Fitting a minibinder to a DUF1569 domain-containing protein

A tryptophan stood out among the phenylalanines and leucines on a helical stretch of our target, a DUF1569 domain-containing protein from Bacteroidota. Beside this oily patch ran a loop with two consecutive prolines.

The target sequence was: MKHSIFEPNVKPLLFDRVDRLTADTKGKWGKLTATQMIRHLSEANRLAFAEKPLPDRSSFLTRTLFKWMFLSNIKPPGREKGKVQTFPEVDVVQLGLALEELEMEKARYKATVEHMIDAPSLQPTHTLFGKMSRNDWGHLAYAHADYHLTQFGL

The 93-residue minibinder began as: QDFDLSEIQLDFIEAGIKELAKKYGKEKAIDILVKIMRNGAEGNIDPYMKSQGIDPKKVKDPEKAKKEAKKDPKYTFKRLKKKLKKHFLEEDQ

Folding the sequences together gives this model.
């Protein structure tokens, strides 16, 4: 279902789902640990308020079809699940980020959501999706979190 | 040829069509999906260039650059719509 982190009732429900994650929760697909997954969500949200945009990696389809599907929280087809690669600037493993313990990483994630809500403006572009309104960022942040929480059974 | 769609891309397009078809029916879902894609393509030219540090006004041939950036939206998407209707409406009937 399409939602935005800027809707008043969405944040508490999303944070309750995050709170149920434990360090030994296993993903139903993919290679991320629970702590890596939460940190990945944090790094993706930080793109919305980063001072410099990422390089353009967009194509016609990522700016049109994939943007609309992801912002609308449309699930990828079953046979394509797990084939979507993350890009390097939010790939916790490739960046070599030192993870803190899970409860600290949950707090970090929640702080990124609060920052997006409080920021007077957000990045006008996304490296894959091109032009981004504030509403687009709100939908993306929700859809991305919902995807990965669902990946972990939550 | 404006779009050479891979099997993976058609799978994602089909997922989008199925979601829209829940409310609009399959044929209208294709019309709406193509309109969504066209609107996304048309809305991204100047703001996108600016966000990458490119001044659209300083492009060497600005009228050619505008024409090439926009030359696909109308005719390319008419062909895309026809291709999707052939693939998803005619072959499944």
């Amino acid at each position: 279902m399409k939602h935005s982190i800027f809707e008043p009732n969405v944040k508490p429900l999303l944070f309750d789902r995050v709170d149920r994650l434990t360090a030994d929760t296993k993903g139903k697909w993919g290679k991320l640990t629970a702590t890596q997954m939460i940190r990945h969500l944090s790094e993706a949200n930080r793109l919305a308020f980063a001072e410099k945009p990422l390089p353009d990696r967009s194509s016609f389809l990522t700016r049109t079809l994939f943007k609309w599907m992801f912002l609308s929280n449309i699930k990828p087809p079953g046979r394509e699940k797990g084939k979507v690669q993350t890009f390097p600037e939010v790939d916790v493993v490739q960046l070599g980020l030192a993870l803190e313990e899970l409860e600290m990483e949950k707090a970090r994630y929640k702080a990124t959501v609060e920052h997006m809500i409080d920021a007077p403006s957000l990045q006008p572009t996304h490296t894959l999706f091109g032009k981004m309104s504030r509403n687009d960022w709100g939908h993306l942040a929700y859809a991305h979190a919902d995807y990965h929480l669902t990946q972990f059974g939550l | 040829q404006d779009f050479d769609l891979s099997e993976i891309q058609l799978d994602f397009i089909e997922a989008g069509i199925k979601e829209l078809a829940k409310k609009y029916g399959k044929e209208k879902a294709i019309d709406i999906l193509v309109k969504i894609m066209r609107n996304g393509a048309e809305g991204n030219i100047d703001p996108y260039m600016k966000s990458q540090g490119i001044d659209p006004k300083k492009v060497k041939d600005p009228e050619k650059a505008k024409k090439e950036a926009k030359k696909d939206p109308k005719y390319t998407f008419k062909r895309l719509k026809k291709k999707l209707k052939k693939h998803f409406l005619e072959e499944d009937q």

All structures and binding changes here came from computed predictions of each variant's interface, and nothing was measured.

At the start, the binder's first helix placed Phe12 against target Phe66, Met69, Pro76 and Pro77. Its second helix covered target Trp68 with Leu33 and Ile36, and set Met37 against target Phe60, Thr64 and Leu65. Each variant was made from the best binder so far, the working design, and compared with it.

The first variant, F12I/M37Y, was expected to reduce affinity. It put a smaller, branched side chain where a ring had met the target's prolines, and a bulky ring in place of a flexible methionine. No reliable bound arrangement emerged, and either mutation could have been responsible.

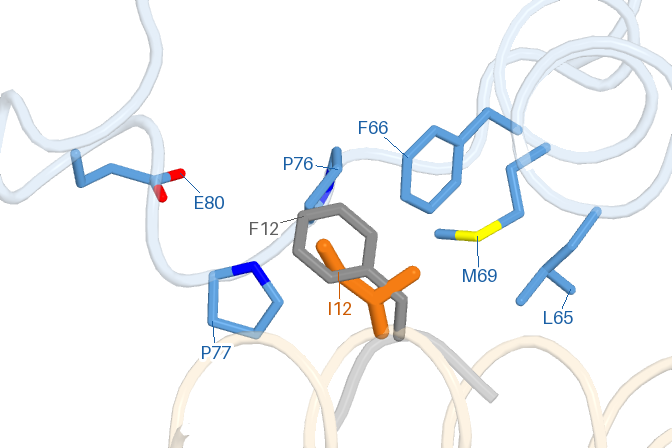
F12I is shown with the old side chain in gray, the new one in orange, and target residues including Phe66, Met69, Pro76 and Pro77 in blue. The close-ups each come from a single predicted structure, whose polar contacts are dashed; the discussion ignores those that don't recur across predictions.

I36V/Y48R/Q52V/F77S was also expected to reduce affinity. In the binder, Ile36 had touched target Trp68, Tyr48 had hydrogen-bonded to target Asp56, which Gln52 grazed, and Phe77 had rested on target Phe60. The variant could not be placed with confidence, perhaps because so much hydrophobic surface was gone.

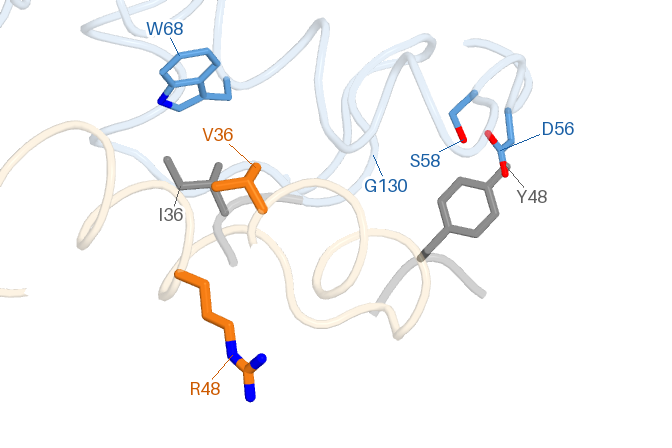
I36V and Y48R are shown with target Asp56, Ser58, Trp68 and Gly130.

I8K/F12Y/E19Y/P47A was expected to enhance affinity greatly, and became the working design. Binder Tyr12 kept the phenylalanine's four partners, while Tyr19 added target Trp68 to the glutamate's contact with Ile74. Binder Lys8 only brushed target Gln85, and position 47, in the third helix, moved from target Lys131 to Arg63 as its neighbor Tyr48 reached target Phe60. Better coverage of the target's aromatic rings plausibly helped, though no mutation was tested alone.

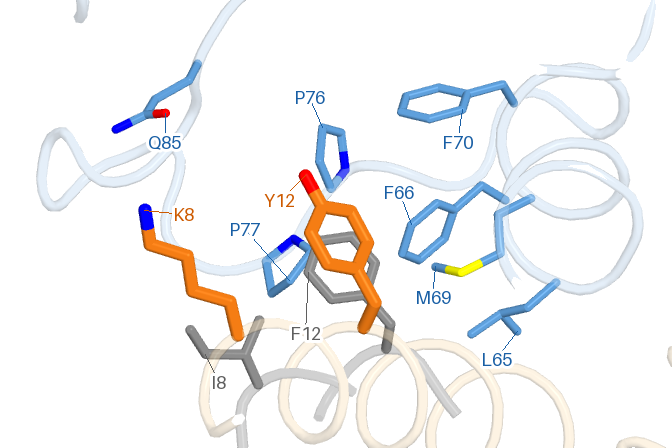
F12Y and I8K are shown with target residues including Phe66, Met69, Pro76, Pro77 and Gln85.

Next came D4K/G43E/P73A/D92N, which was expected to enhance affinity and was carried forward. None of the new side chains held a steady target contact in this model, so direct contacts did not explain the gain. Elsewhere, binder Ala41 and Ala47 settled against target Phe60, and binder Asn44 switched its hydrogen bond from the target's Lys131 backbone to Arg63.

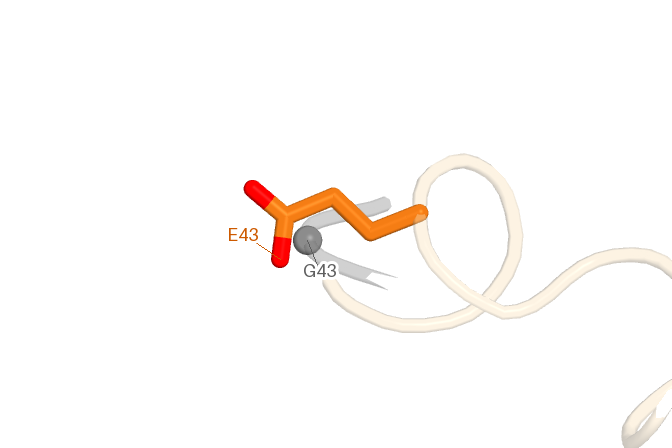
G43E is shown with no target residue near enough to be drawn.

With Y12E/M37F/G40A/E63S, expected affinity was sharply reduced, and no dependable complex formed. A charged glutamate probably suited the hydrophobic surroundings of binder Tyr12 poorly. Larger side chains at binder positions 37 and 40 may also have crowded target Phe60, whereas binder Glu63 had made no lasting contact.

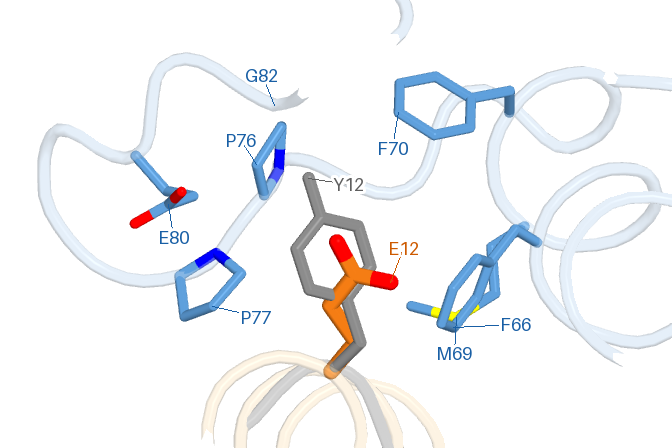
Y12E is overlaid on the earlier pose, with target residues including Phe66, Met69, Phe70, Pro76 and Pro77.

The pair Y19K/A41Y was expected to enhance affinity, and both mutations joined the working design. Binder Lys19 kept target Ile74 but let go of Trp68, and binder Tyr41 touched target Phe60 less than the alanine had. The benefit may have been indirect: binder Tyr12 now lay against target Ile74 and hydrogen-bonded to the backbone of Phe70 and Ile74. Tyrosine can pair a ring's packing with a hydroxyl's polar bonds in this way.

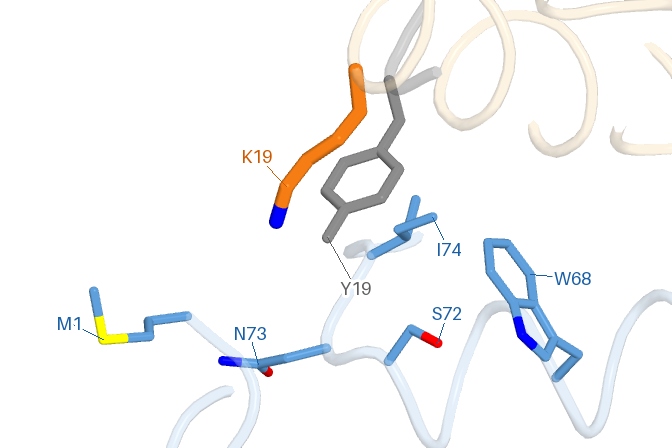
Y19K is shown with target residues including Trp68, Ser72, Asn73 and Ile74.

D11E/Y12E/G16A/K19S was expected to reduce affinity severely. It removed the binder's Tyr12 ring and hydroxyl, and shortened the side chain lying on target Ile74. Binder Asp11 and Gly16 had only skimmed the target, so losing tyrosine seemed the likeliest cause, but there was no trustworthy pose to inspect.

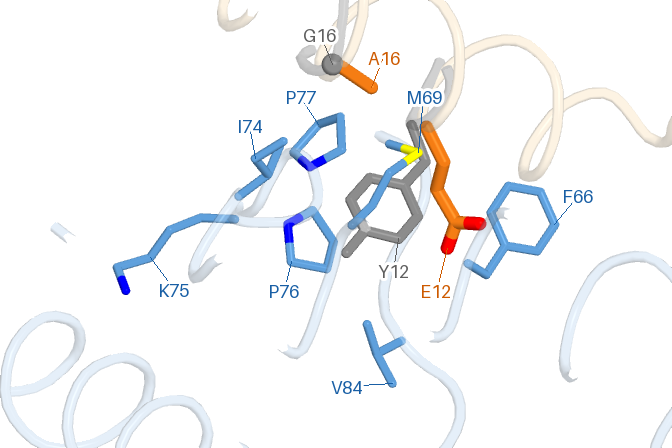
Y12E and G16A are overlaid on the earlier pose, with target residues including Phe66, Met69, Ile74 and Pro76.

For Y12E/K19S/M37Y/A47L, a large reduction in affinity was again expected, with the binder's placement unresolved. Besides stripping the first helix of its grip on the target loop, the mutations enlarged binder residues 37 and 47, both of which had leaned on target Phe60. Both ends of the interface may have suffered.

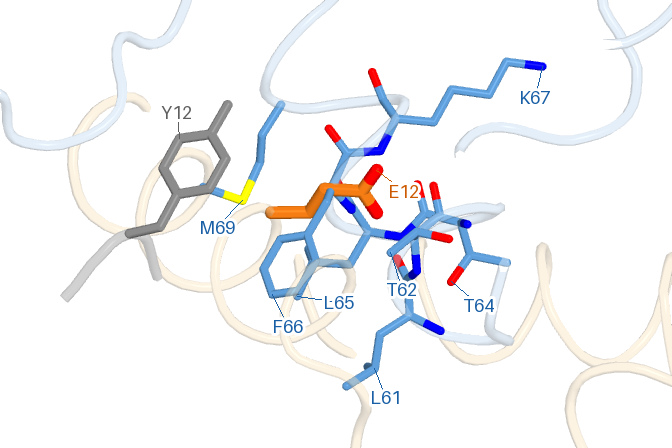
Y12E is overlaid on the earlier pose, with target residues including Leu65, Phe66 and Met69.

I13F/A47V was expected to reduce affinity substantially. Binder Ile13 had spanned target Leu65 and Phe66, whereas phenylalanine reached only Leu65. Binder Val47 added target Ser59 and Arg63 to its contact with Phe60, yet binder Tyr12 lost both hydrogen bonds to the target backbone. The extra bulk may have bought new contacts at the cost of more valuable ones.

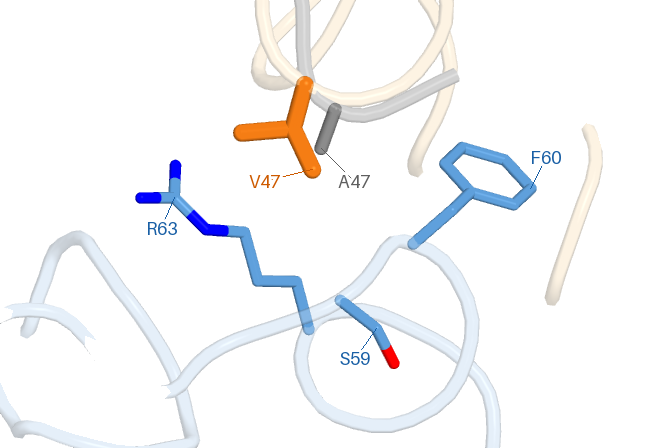
A47V is shown with target Ser59, Phe60 and Arg63.

Q9N/A15D/L33F/A47G greatly reduced expected affinity and left no convincing complex. Binder Gln9 and Ala47, which had met target Phe66 and Phe60 respectively, were shortened. Binder Leu33 grew beside target Leu65 and Trp68, and position 15 acquired a charge near target Ile74. Their effects could not be separated.

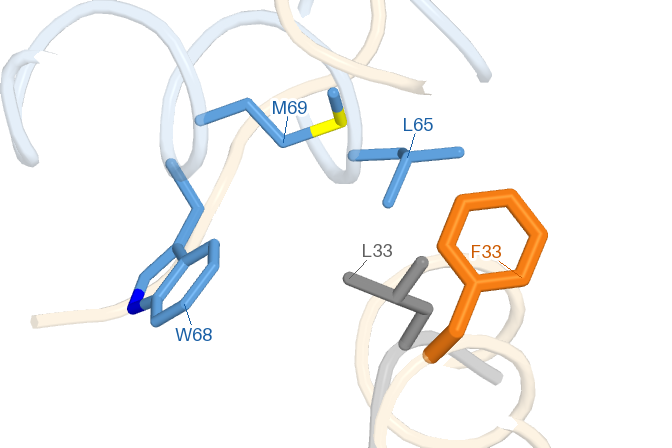
L33F is overlaid on the earlier pose, with target Leu65, Trp68 and Met69.

Y12I/G16A/K19F/M37Y was expected to reduce affinity steeply, and gave no settled pose. Isoleucine kept binder position 12 hydrophobic, but offered neither a flat ring for the target's prolines nor a hydroxyl for its backbone. As before, it arrived with M37Y, so the blame remained uncertain.

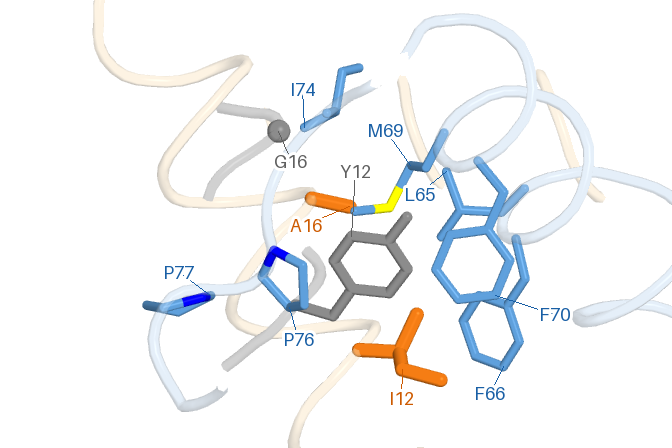
Y12I and G16A are shown with target residues including Phe66, Met69, Phe70, Ile74 and Pro76.

Then came L5P/I13L/A15I/Y41Q, expected to reduce affinity. The binder shifted: its Ile15 reached target Met69 and Pro77, its Gln41 met target Phe60, and its Pro5 lost the leucine's faint touch on target Leu61. Binder Leu13 held target Leu65 without Phe66, and binder Tyr12 again lost its hydrogen bonds. That echo of I13F suggested that isoleucine's shape helped seat the first helix.

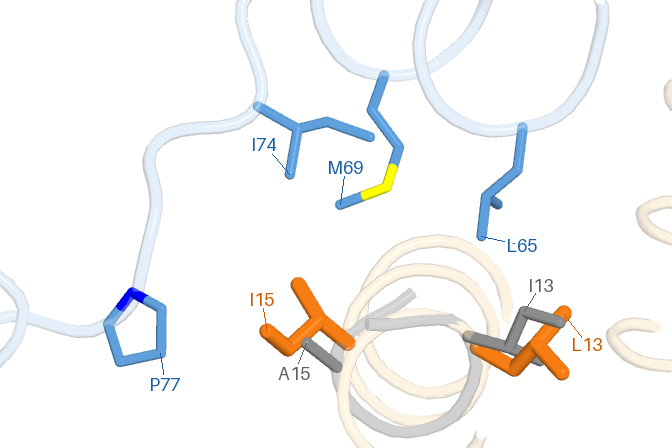
A15I and I13L are shown with the old binder overlaid on the new pose, beside target Leu65, Met69, Ile74 and Pro77.

L33V/I36V was likewise expected to reduce affinity. Binder Val36 still touched target Trp68, but Val33 retained only target Leu65. The pose moved, and despite some new contacts, binder Phe3, Gln9 and Tyr12 lost target Phe60, Phe66 and Met69 respectively. The longer side chains had probably helped brace the binder against the tryptophan.

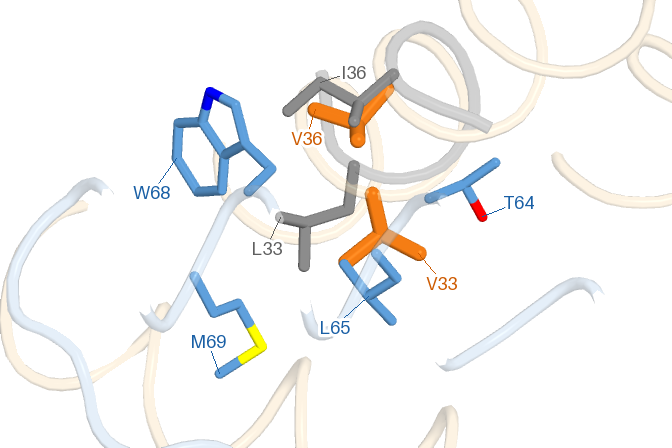
I36V and L33V are shown with target Thr64, Leu65, Trp68 and Met69.

Under F3Y/D11E/K19S/M37Y, expected affinity was heavily reduced. Binder Tyr12 was intact, yet no reliable complex emerged. Binder Phe3 had rested on target Phe60, and binder Met37 on target Phe60, Leu61 and Leu65, an oily cluster that may have had little room for added bulk and hydroxyls.

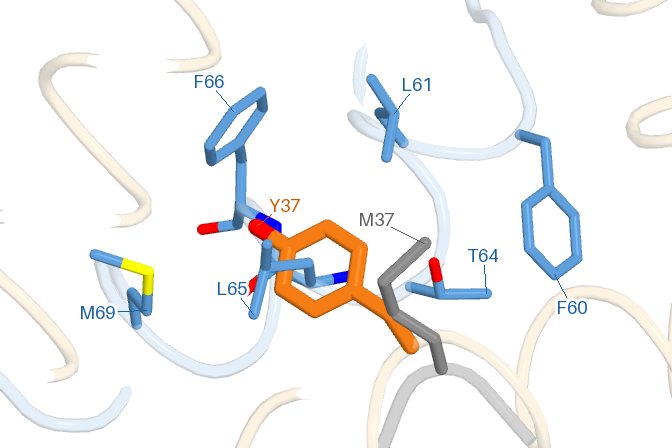
M37Y is overlaid on the earlier pose, with target residues including Phe60, Leu61, Thr64 and Leu65.

D11E/M37D was expected to reduce affinity strongly. Binder Glu11 gained a salt bridge with target Arg79, and binder Asp37 hydrogen-bonded to target Thr64 and the Leu65 backbone. However, methionine's contacts with target Phe60 and Leu61 disappeared. The new polar bonds probably could not repay the cost of burying a charge among hydrophobic residues.

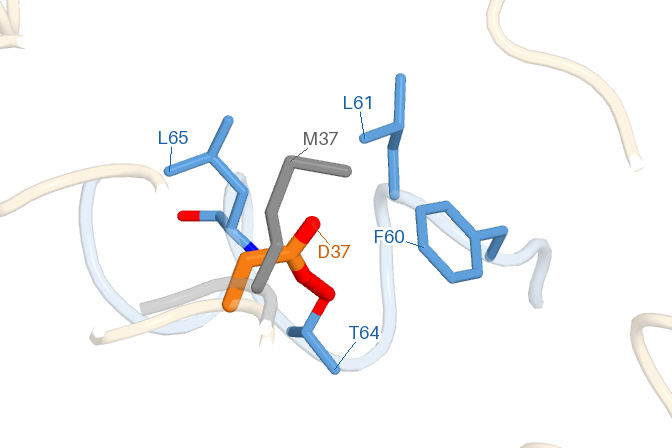
M37D is shown with target Phe60, Leu61, Thr64 and Leu65.

The best design was therefore the one reached with Y19K/A41Y. Relative to the start it carried D4K/I8K/F12Y/E19K/A41Y/G43E/P47A/P73A/D92N, a set expected to enhance affinity greatly.

Its sequence was: QDFKLSEKQLDYIEAGIKKLAKKYGKEKAIDILVKIMRNGYEENIDAYMKSQGIDPKKVKDPEKAKKEAKKDAKYTFKRLKKKLKKHFLEENQ

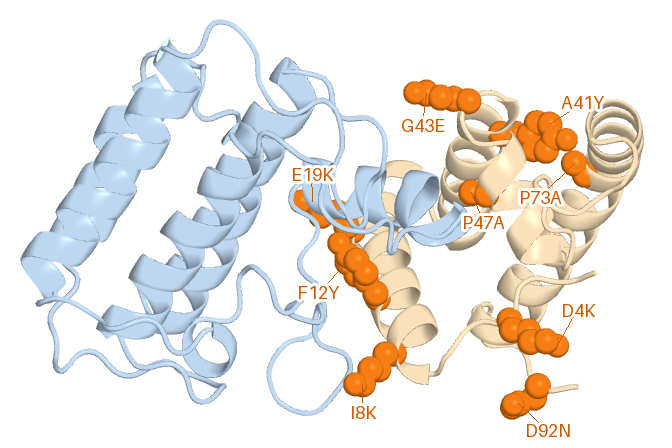
The whole final complex is shown with the target in pale blue, the binder in pale orange, and side chains that differ from the start as orange spheres.

What the predictions favored was a closely fitted hydrophobic face with a few polar bonds. At binder position 12 they favored tyrosine, lying against target Phe66, Met69 and the proline loop while bonding to the backbone, with Ile13 beside it spanning target Leu65 and Phe66. Target Trp68 was covered by the binder's aliphatic Leu20, Leu33 and Ile36. Target Phe60 was surrounded by the binder's flexible Met37, small Ala47 and aromatic Phe3, Tyr48 and Phe77. Nearby in the final model, binder Asn44 hydrogen-bonded to target Arg63, and binder Glu43 formed a salt bridge with target Lys131.

The predictions disfavored variants with glutamate or isoleucine at binder position 12, rings or aspartate at 37, phenylalanine or leucine at 13, valines at 33 and 36, or glycine, valine or leucine replacing Ala47. Since mutations always came in groups, these preferences remained inferences, but they pointed toward preserving the tyrosine's seat and the hydrophobic fit before adding contacts.